Interface review of a minibinder against a Pseudomonadota protein tyrosine phosphatase

The starting design was an 80-residue, three-helix minibinder that rested two helices against a protein tyrosine phosphatase from Pseudomonadota. All structures and outcomes here were computed, and none was measured in an assay.

Target sequence: MVTPGDSVQTRILLVCMGNICRSPMAHGMVRHRLRELRWQERVAVDSAGTHGYHAGSAPDERAQAATARRGIDISDLRARAVAAEDFTRFDLILAMDEDNLASLREAAAVEYRQKIHLFMEYAAGDAGRSVPDPYYGGPIGFERVLDMVEEATEGLLQRLQAGFDER

Starting design: NRELRLLIRYFARNFKKAERELIREIRSPRSSREDVQDALDRYRMVQRDFAKFLQEMRRRVPREDIEELLREFRRLLRRR

The two are predicted to dock like this:
């Protein structure tokens, strides 16, 4: 939650299709790491879906179990659709896969497209790769997603740190 | 509706993926009965979720729009 007059310098939105698996796991990972670094007053993170079919739902129980095994609680998160105001409110909008990216760019006015990227662009050596949708797969899929999310999260944090050091 | 077209493409993609995985397991001499059953369960999961989606769509969307989306869905299932 961000209010007028706070010190938030960067607002990040993480987007998948339903906002119940990939983007809540990424949201939880980023939020967890921001708290460890004590950056939660400088960086705000939220997540949303390219569709609202699951609006109001908690994350998928398998996603919650996988993040919990790594000490991360996402049970408080609720699914929502990307809204028009997200494109002005957020500084960086990160899509989990190419379909999410295309949908976001189609919805965004052209001046906002520069802030919309693949989340995995922040992962070392894996730029352009998509985070696969684990919903209809087996349990290994959720652990695979978290490995990818962690890699991208660390790259994102390094990029944010470099920006803070230049200020 | 952009959101509905997105969901139609999503379901088509997942039906094709689940079908390919099921066929692969059925044809493989190294697949166990459990491997085949797991693939079938995932295919059935997609079917169930799509049925729920259609049910919801029929309550909220004009019939002619549903028919158009279903034509697109069937077309997507035939493509690679």
């Amino acid at each position: 939650m961000v209010t007028p007059g706070d010190s938030v310098q960067t607002r990040i939105l993480l987007v998948c299709m339903g906002n119940i698996c990939r983007s809540p796991m990424a949201h939880g990972m980023v939020r967890h790491r921001l708290r460890e670094l004590r950056w939660q007053e400088r960086v705000a993170v939220d997540s949303a879906g390219t569709h609202g079919y699951h609006a109001g739902s908690a994350p998928d129980e398998r996603a919650q179990a996988a993040t919990a095994r790594r000490g991360i609680d996402i049970s408080d998160l609720r699914a929502r659709a990307v809204a028009a105001e997200d494109f002005t409110r957020f500084d960086l909008i990160l899509a989990m896969d190419e379909d999410n990216l295309a949908s976001l760019r189609e919805a965004a006015a052209v001046e906002y497209r520069q802030k919309i990227h693949l989340f995995m662009e922040y992962a070392a050596g894996d730029a352009g790769r998509s985070v696969p949708d684990p919903y209809y797969g087996g349990p290994i899929g959720f652990e695979r997603v978290l490995d990818m999310v962690e890699e991208a999260t660390e790259g994102l944090l390094q990029r944010l740190q470099a920006g803070f050091d230049e200020r | 509706n952009r959101e509905l077209r997105l969901l139609i493409r999503y379901f088509a993609r997942n039906f094709k993926k689940a079908e390919r995985e099921l066929i692969r397991e059925i044809r493989s001499p190294r697949s166990s009965r459990e491997d085949v059953q797991d693939a079938l369960d995932r295919y059935r999961m997609v079917q169930r979720d799509f049925a729920k989606f259609l049910q919801e769509m029929r309550r909220r969307v004009p019939r002619e729009d549903i028919e158009e989306l279903l034509r697109e869905f069937r077309r997507l299932l035939r493509r690679r």

The site consisted mostly of target loops. Binder helix 1 ran across the target's M17, T50, H51, D133 and Y136, with salt bridges to its D99 and E106. Helix 2 lay against target Y53 and Y135 through G137. This was the first working design, and each step edited the working design of the time.

Step 1. L7M replaced a helix 1 leucine that packed on target M17 and H51. Predicted binding was essentially unchanged, and leucine stayed. Methionine kept both contacts and reached target Y53, suggesting that another flexible hydrophobic residue could do the same job.

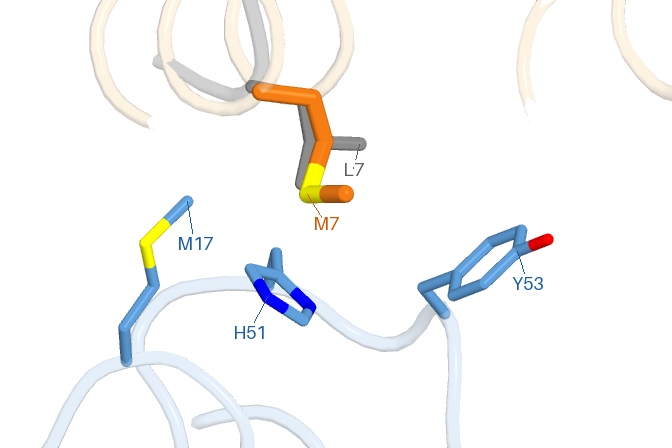
L7M beside target M17, H51 and Y53, with the old side chain gray, the new one orange and target residues blue. Throughout, dashed lines are the polar contacts of just the one model drawn; the text counts only contacts that most of the models share.

Step 2. R13K/L69A changed an arginine paired with target D99 and a helix 3 leucine without steady target contact. Predicted binding improved, and both edits entered the working design. Lysine preserved the salt bridge and alanine stayed off the interface, so the contacts neither explained the gain nor assigned it to either edit.

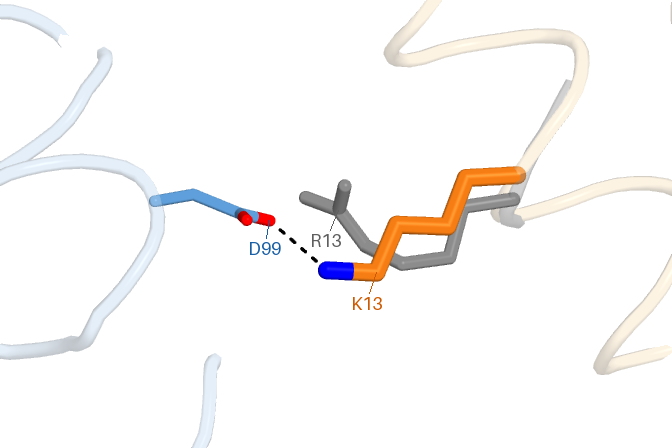
R13K beside target D99.

Step 3. A18L enlarged a helix 1 alanine that had no steady target contact. It was predicted to stabilize the complex and was kept. Leucine packed on target Y136, probably covering more of its ring. Binder R42 gained a hydrogen bond to that tyrosine's backbone, while binder E3 lost one to target G52.

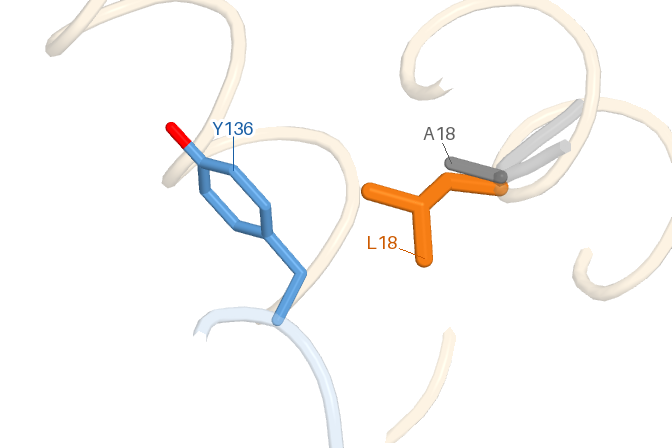
A18L beside target Y136.

Step 4. Y10N replaced a tyrosine that packed on target M17 and Y136 and hydrogen-bonded to target D133. With predicted binding reduced, the edit was dropped. Asparagine retained only the M17 contact, apparently being too short to span all three partners.

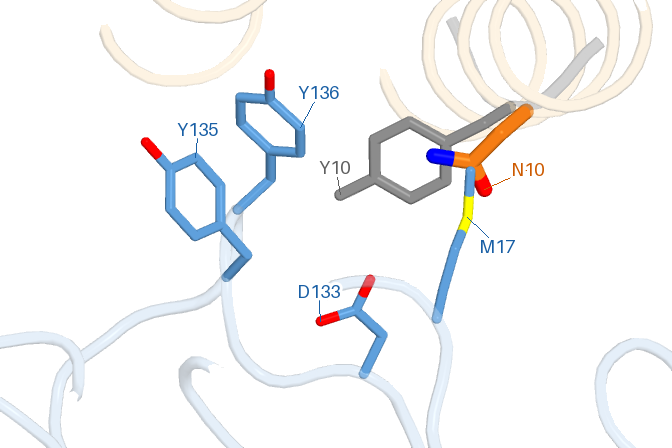
Y10N with target M17, D133, Y135 and Y136.

Step 5. L7D/R42E put acids at two sites. In the working design, L7 touched target M17, H51 and Y53, while R42 packed on target Y136 and G137 and bonded to the Y136 backbone. The pair was predicted to destabilize the complex severely and was discarded. No reliable binding arrangement emerged. Burying aspartate's charge or losing arginine's hydrogen-bond donors could each have been responsible.

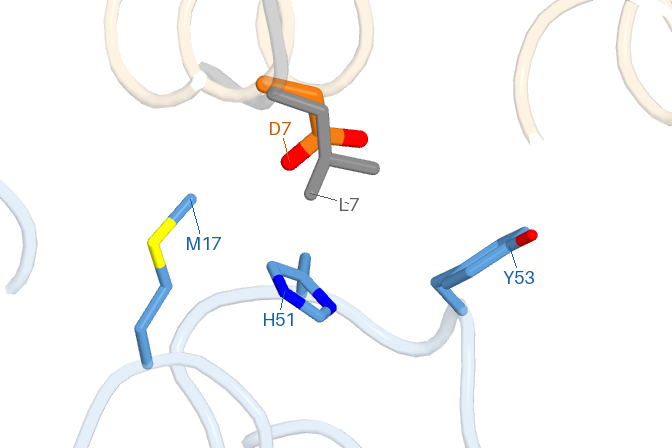
L7D, overlaid on the earlier design's pose, with target M17, H51 and Y53.

Step 6. E3A/V46W changed a glutamate that touched target H51 and bonded to the target Y53 backbone, and a helix 2 valine against target Y136. Predicted binding was reduced, so neither edit stayed. Alanine still packed on H51 and bonded to it through its own backbone, while tryptophan still met Y136. The lost Y53 bond or the larger ring may have been costly.

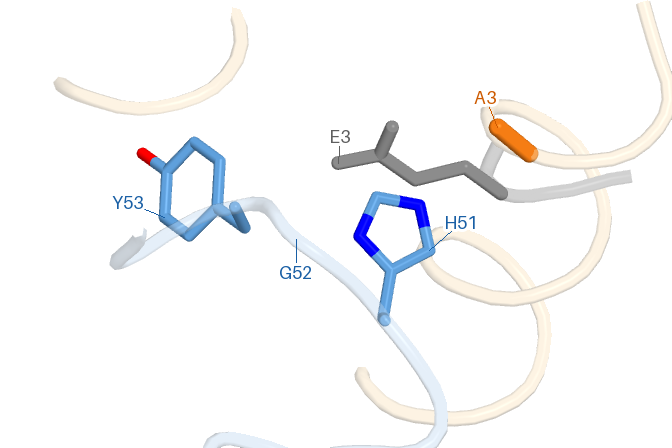
E3A with target H51, G52 and Y53.

Step 7. L18Q/D49E altered two residues packed on target Y136, the aspartate also hydrogen-bonding to it. Predicted binding fell sharply, and the pair was rejected. Glutamine only grazed Y136, the longer glutamate bonded to target Y135 instead, and binder R42 lost its bond to the Y136 backbone. Together, the edits seemed to loosen the fit around that tyrosine.

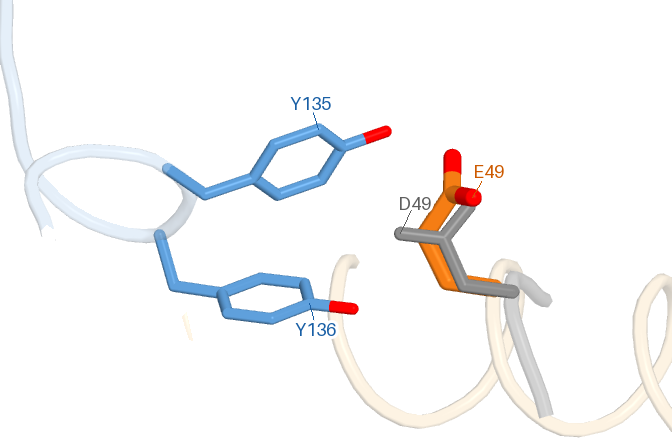
D49E with target Y135 and Y136.

Step 8. R2W/F53L replaced an arginine bonded to the target S103 backbone and a phenylalanine lying on target Y53. This was predicted to destabilize the complex and was set aside. Tryptophan packed on target E106. Leucine still touched Y53, but binder E3, L7 and M57 all lost hold of it. The phenylalanine ring may have organized that cluster, though its edit was not isolated.

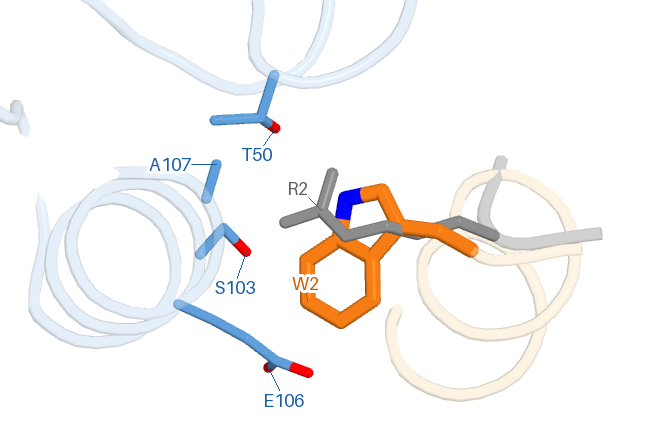
R2W with target T50, S103, E106 and A107.

Step 9. R2N/E3N replaced the arginine bonded to target S103 and the glutamate touching target H51 and Y53. Predicted binding stayed about the same, as did the working design. N2 had no steady contact and N3 only brushed target H51 and G52, implying that the original contacts at this helix tip contributed little.

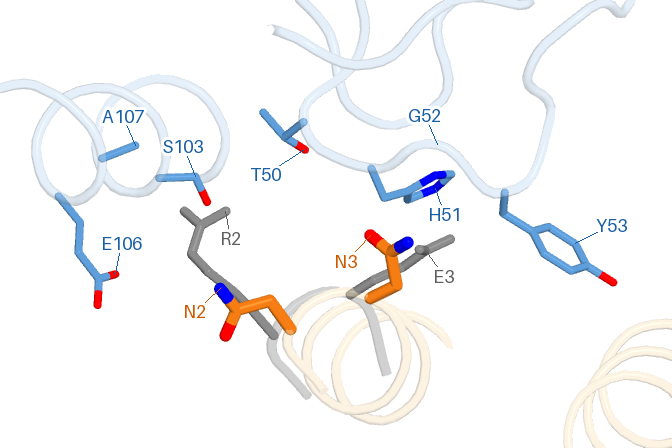
E3N and R2N with target T50, H51, G52, Y53, S103, E106 and A107.

Step 10. L7Y introduced an aromatic ring where leucine met target M17, H51 and Y53. Predicted binding was greatly reduced, and leucine was retained. Tyrosine kept those contacts and added a hydrogen bond to H51, yet binder R42 lost both its packing and its bond with target Y136. The rigid ring may have shifted the binder at the expense of that distant contact.

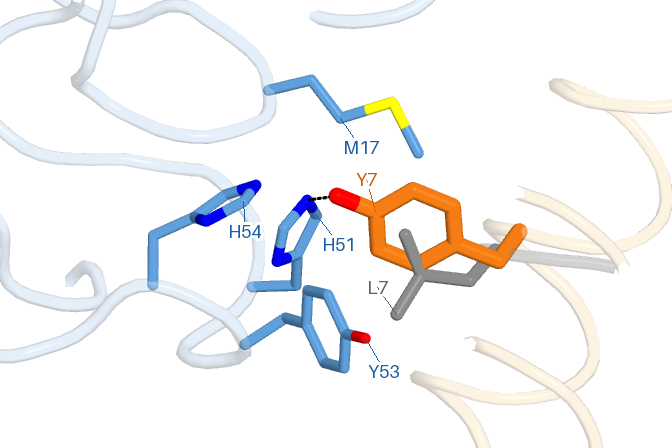
L7Y with target M17, H51, Y53 and H54.

Step 11. V46Y enlarged the valine resting on target Y136. The edit was predicted to destabilize the complex and was not kept. Tyrosine still packed there, and binder E3 gained a bond to the target G52 backbone, so the contacts offered no clear cause. As with tryptophan earlier, the ring may have fitted less well than compact valine.

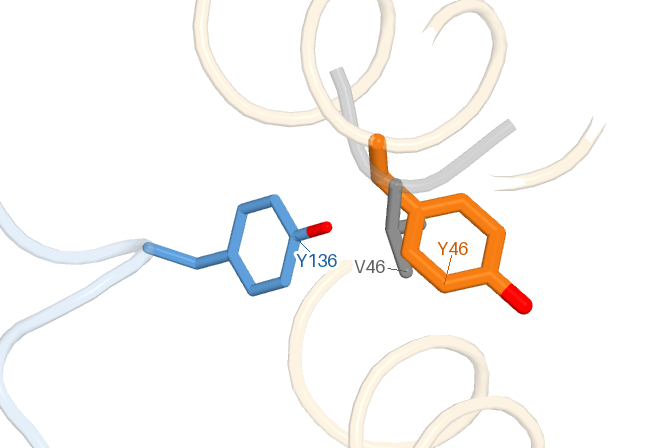
V46Y beside target Y136.

Step 12. E72L/R79E changed a helix 3 residue and one in the tail, neither in steady contact with the target. Predicted binding was effectively unchanged, and neither was adopted. Both stayed off the interface. Binder R2 gained a salt bridge to target E106 and binder E3 a bond to target G52, without evident benefit.

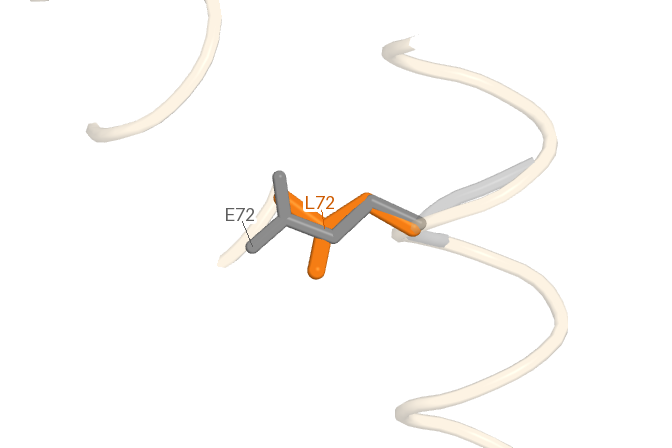
E72L, with no target residue near enough to be drawn.

Step 13. E3Q/L7G changed the glutamate on target H51 and Y53 and the leucine on target M17, H51 and Y53. The result was reduced predicted binding, and the working design stood. Glutamine bonded to target T50, H51 and G52, but glycine made scant contact, and binder F53 and M57 left target Y53. The new bonds probably could not offset the lost packing, and glycine also tends to weaken helices.

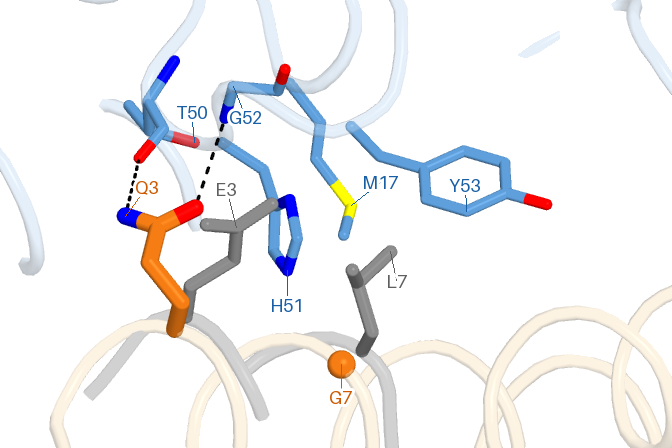
E3Q and L7G with target M17, T50, H51, G52 and Y53.

Step 14. M57E placed a charge where a helix 2 methionine packed on target Y53. It was predicted to destabilize the complex, so methionine remained. Glutamate made no steady contact, and binder E3 lost its bond to the Y53 backbone. A nonpolar side chain likely suited the ring better.

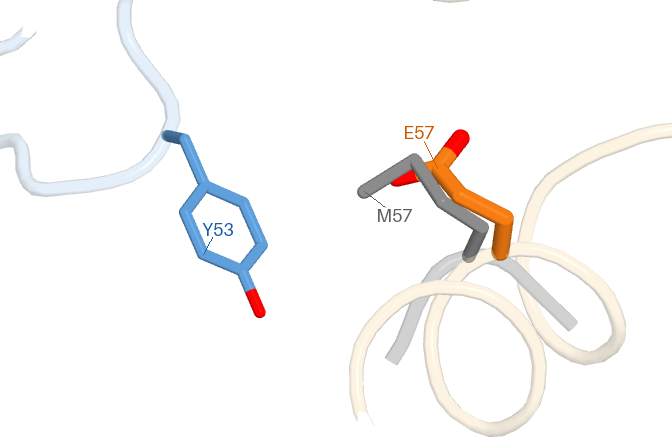
M57E beside target Y53.

Step 15. F11Y/V46A added a hydroxyl to a phenylalanine that grazed target Y136 and trimmed the valine packed on it. Predicted binding was reduced, and both edits were dropped. Tyrosine only skimmed target Y53 and Y136, while alanine still touched Y136. Valine may have been the best-fitting size tried at position 46, although F11Y could also have contributed.

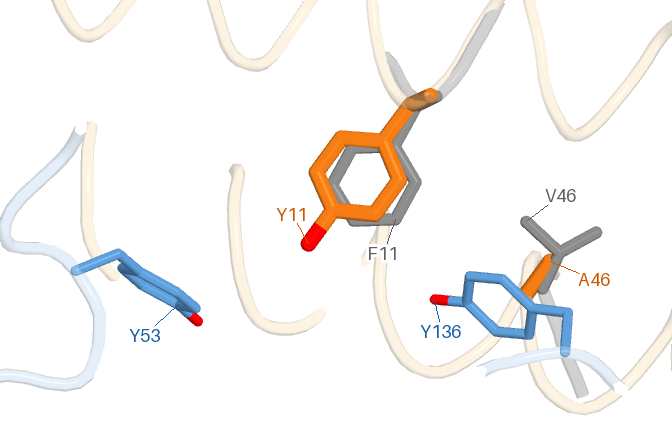
V46A and F11Y with target Y53 and Y136.

Step 16. R2K/R60M replaced the arginine bonded to target S103 and another lightly touching target Y53. There was no appreciable change in predicted binding, and both arginines stayed. Lysine just reached target E106 and methionine had no steady partner, consistent with both positions being peripheral.

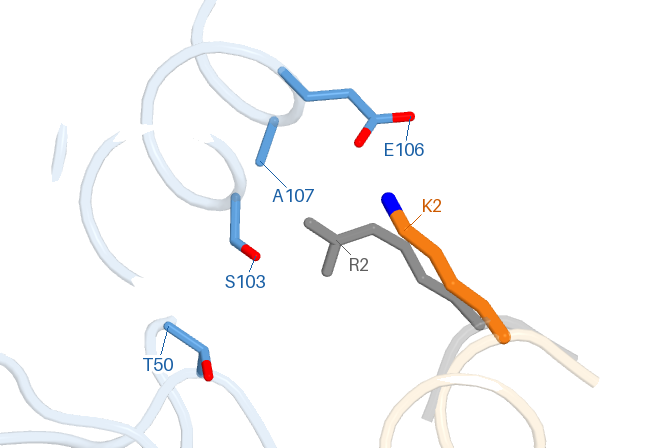
R2K with target T50, S103, E106 and A107.

Step 17. E3D/L6M shortened the glutamate on target H51 and Y53 and replaced a leucine packed on target M17 and T50. The pair was predicted to stabilize the complex and became the working design. Aspartate kept the H51 contact and bonded to the target G52 backbone instead of Y53. Methionine held leucine's contacts and added H51. Binder Y10 gained packing on target D133, while binder R42 lost packing on target Y136. Fuller coverage of H51 plausibly helped, but neither edit was tried alone.

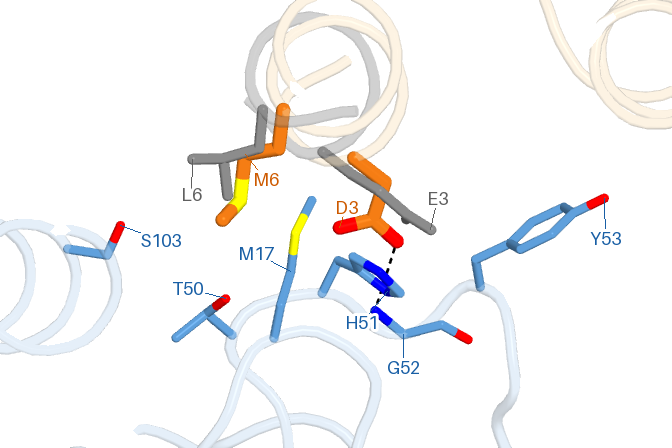
L6M and E3D with target M17, T50, H51, G52, Y53 and S103.

The best design overall carried E3D/L6M/R13K/A18L/L69A. Its predicted binding was greatly improved over the start, and its interface was modelled with confidence.

Final design: NRDLRMLIRYFAKNFKKLERELIREIRSPRSSREDVQDALDRYRMVQRDFAKFLQEMRRRVPREDIEEALREFRRLLRRR

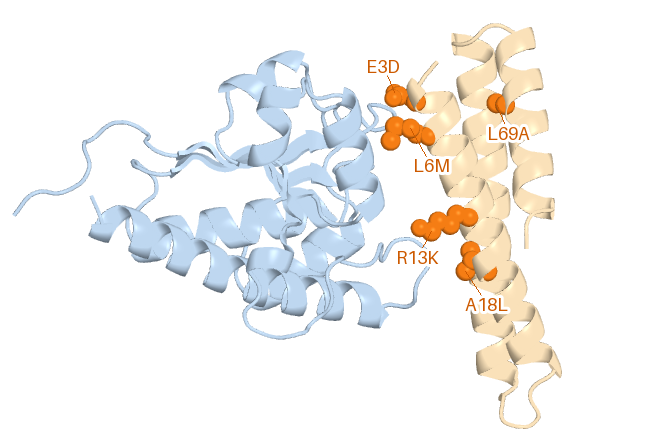
The whole final complex, with the target pale blue, the binder pale orange and side chains differing from the start as orange spheres.

The predictions favored a close fit around target Y136, supplied by binder Y10, N14, L18, M45, V46 and D49. Leucine at 18, tyrosine at 10, which also bonded to target D133, and valine at 46 had support from single edits. Aspartate at 49 and arginine at 42 appeared worth keeping, although they were changed only in pairs.

Around target M17, H51 and Y53, the predictions favored flexible hydrophobic side chains at binder positions 6, 7 and 57, and probably phenylalanine at 53. Lysine or arginine at 13 paired with target D99. Binder positions 2 and 3 tolerated some polar substitutions, with aspartate at 3 in the best design.

The predictions argued against aromatic rings at binder positions 7 and 46, asparagine at 10 and glutamate at 57, and less directly against aspartate or glycine at 7. Extra hydrogen bonds brought no predicted gain when packing on either target Y53 or Y136 was loosened without replacement.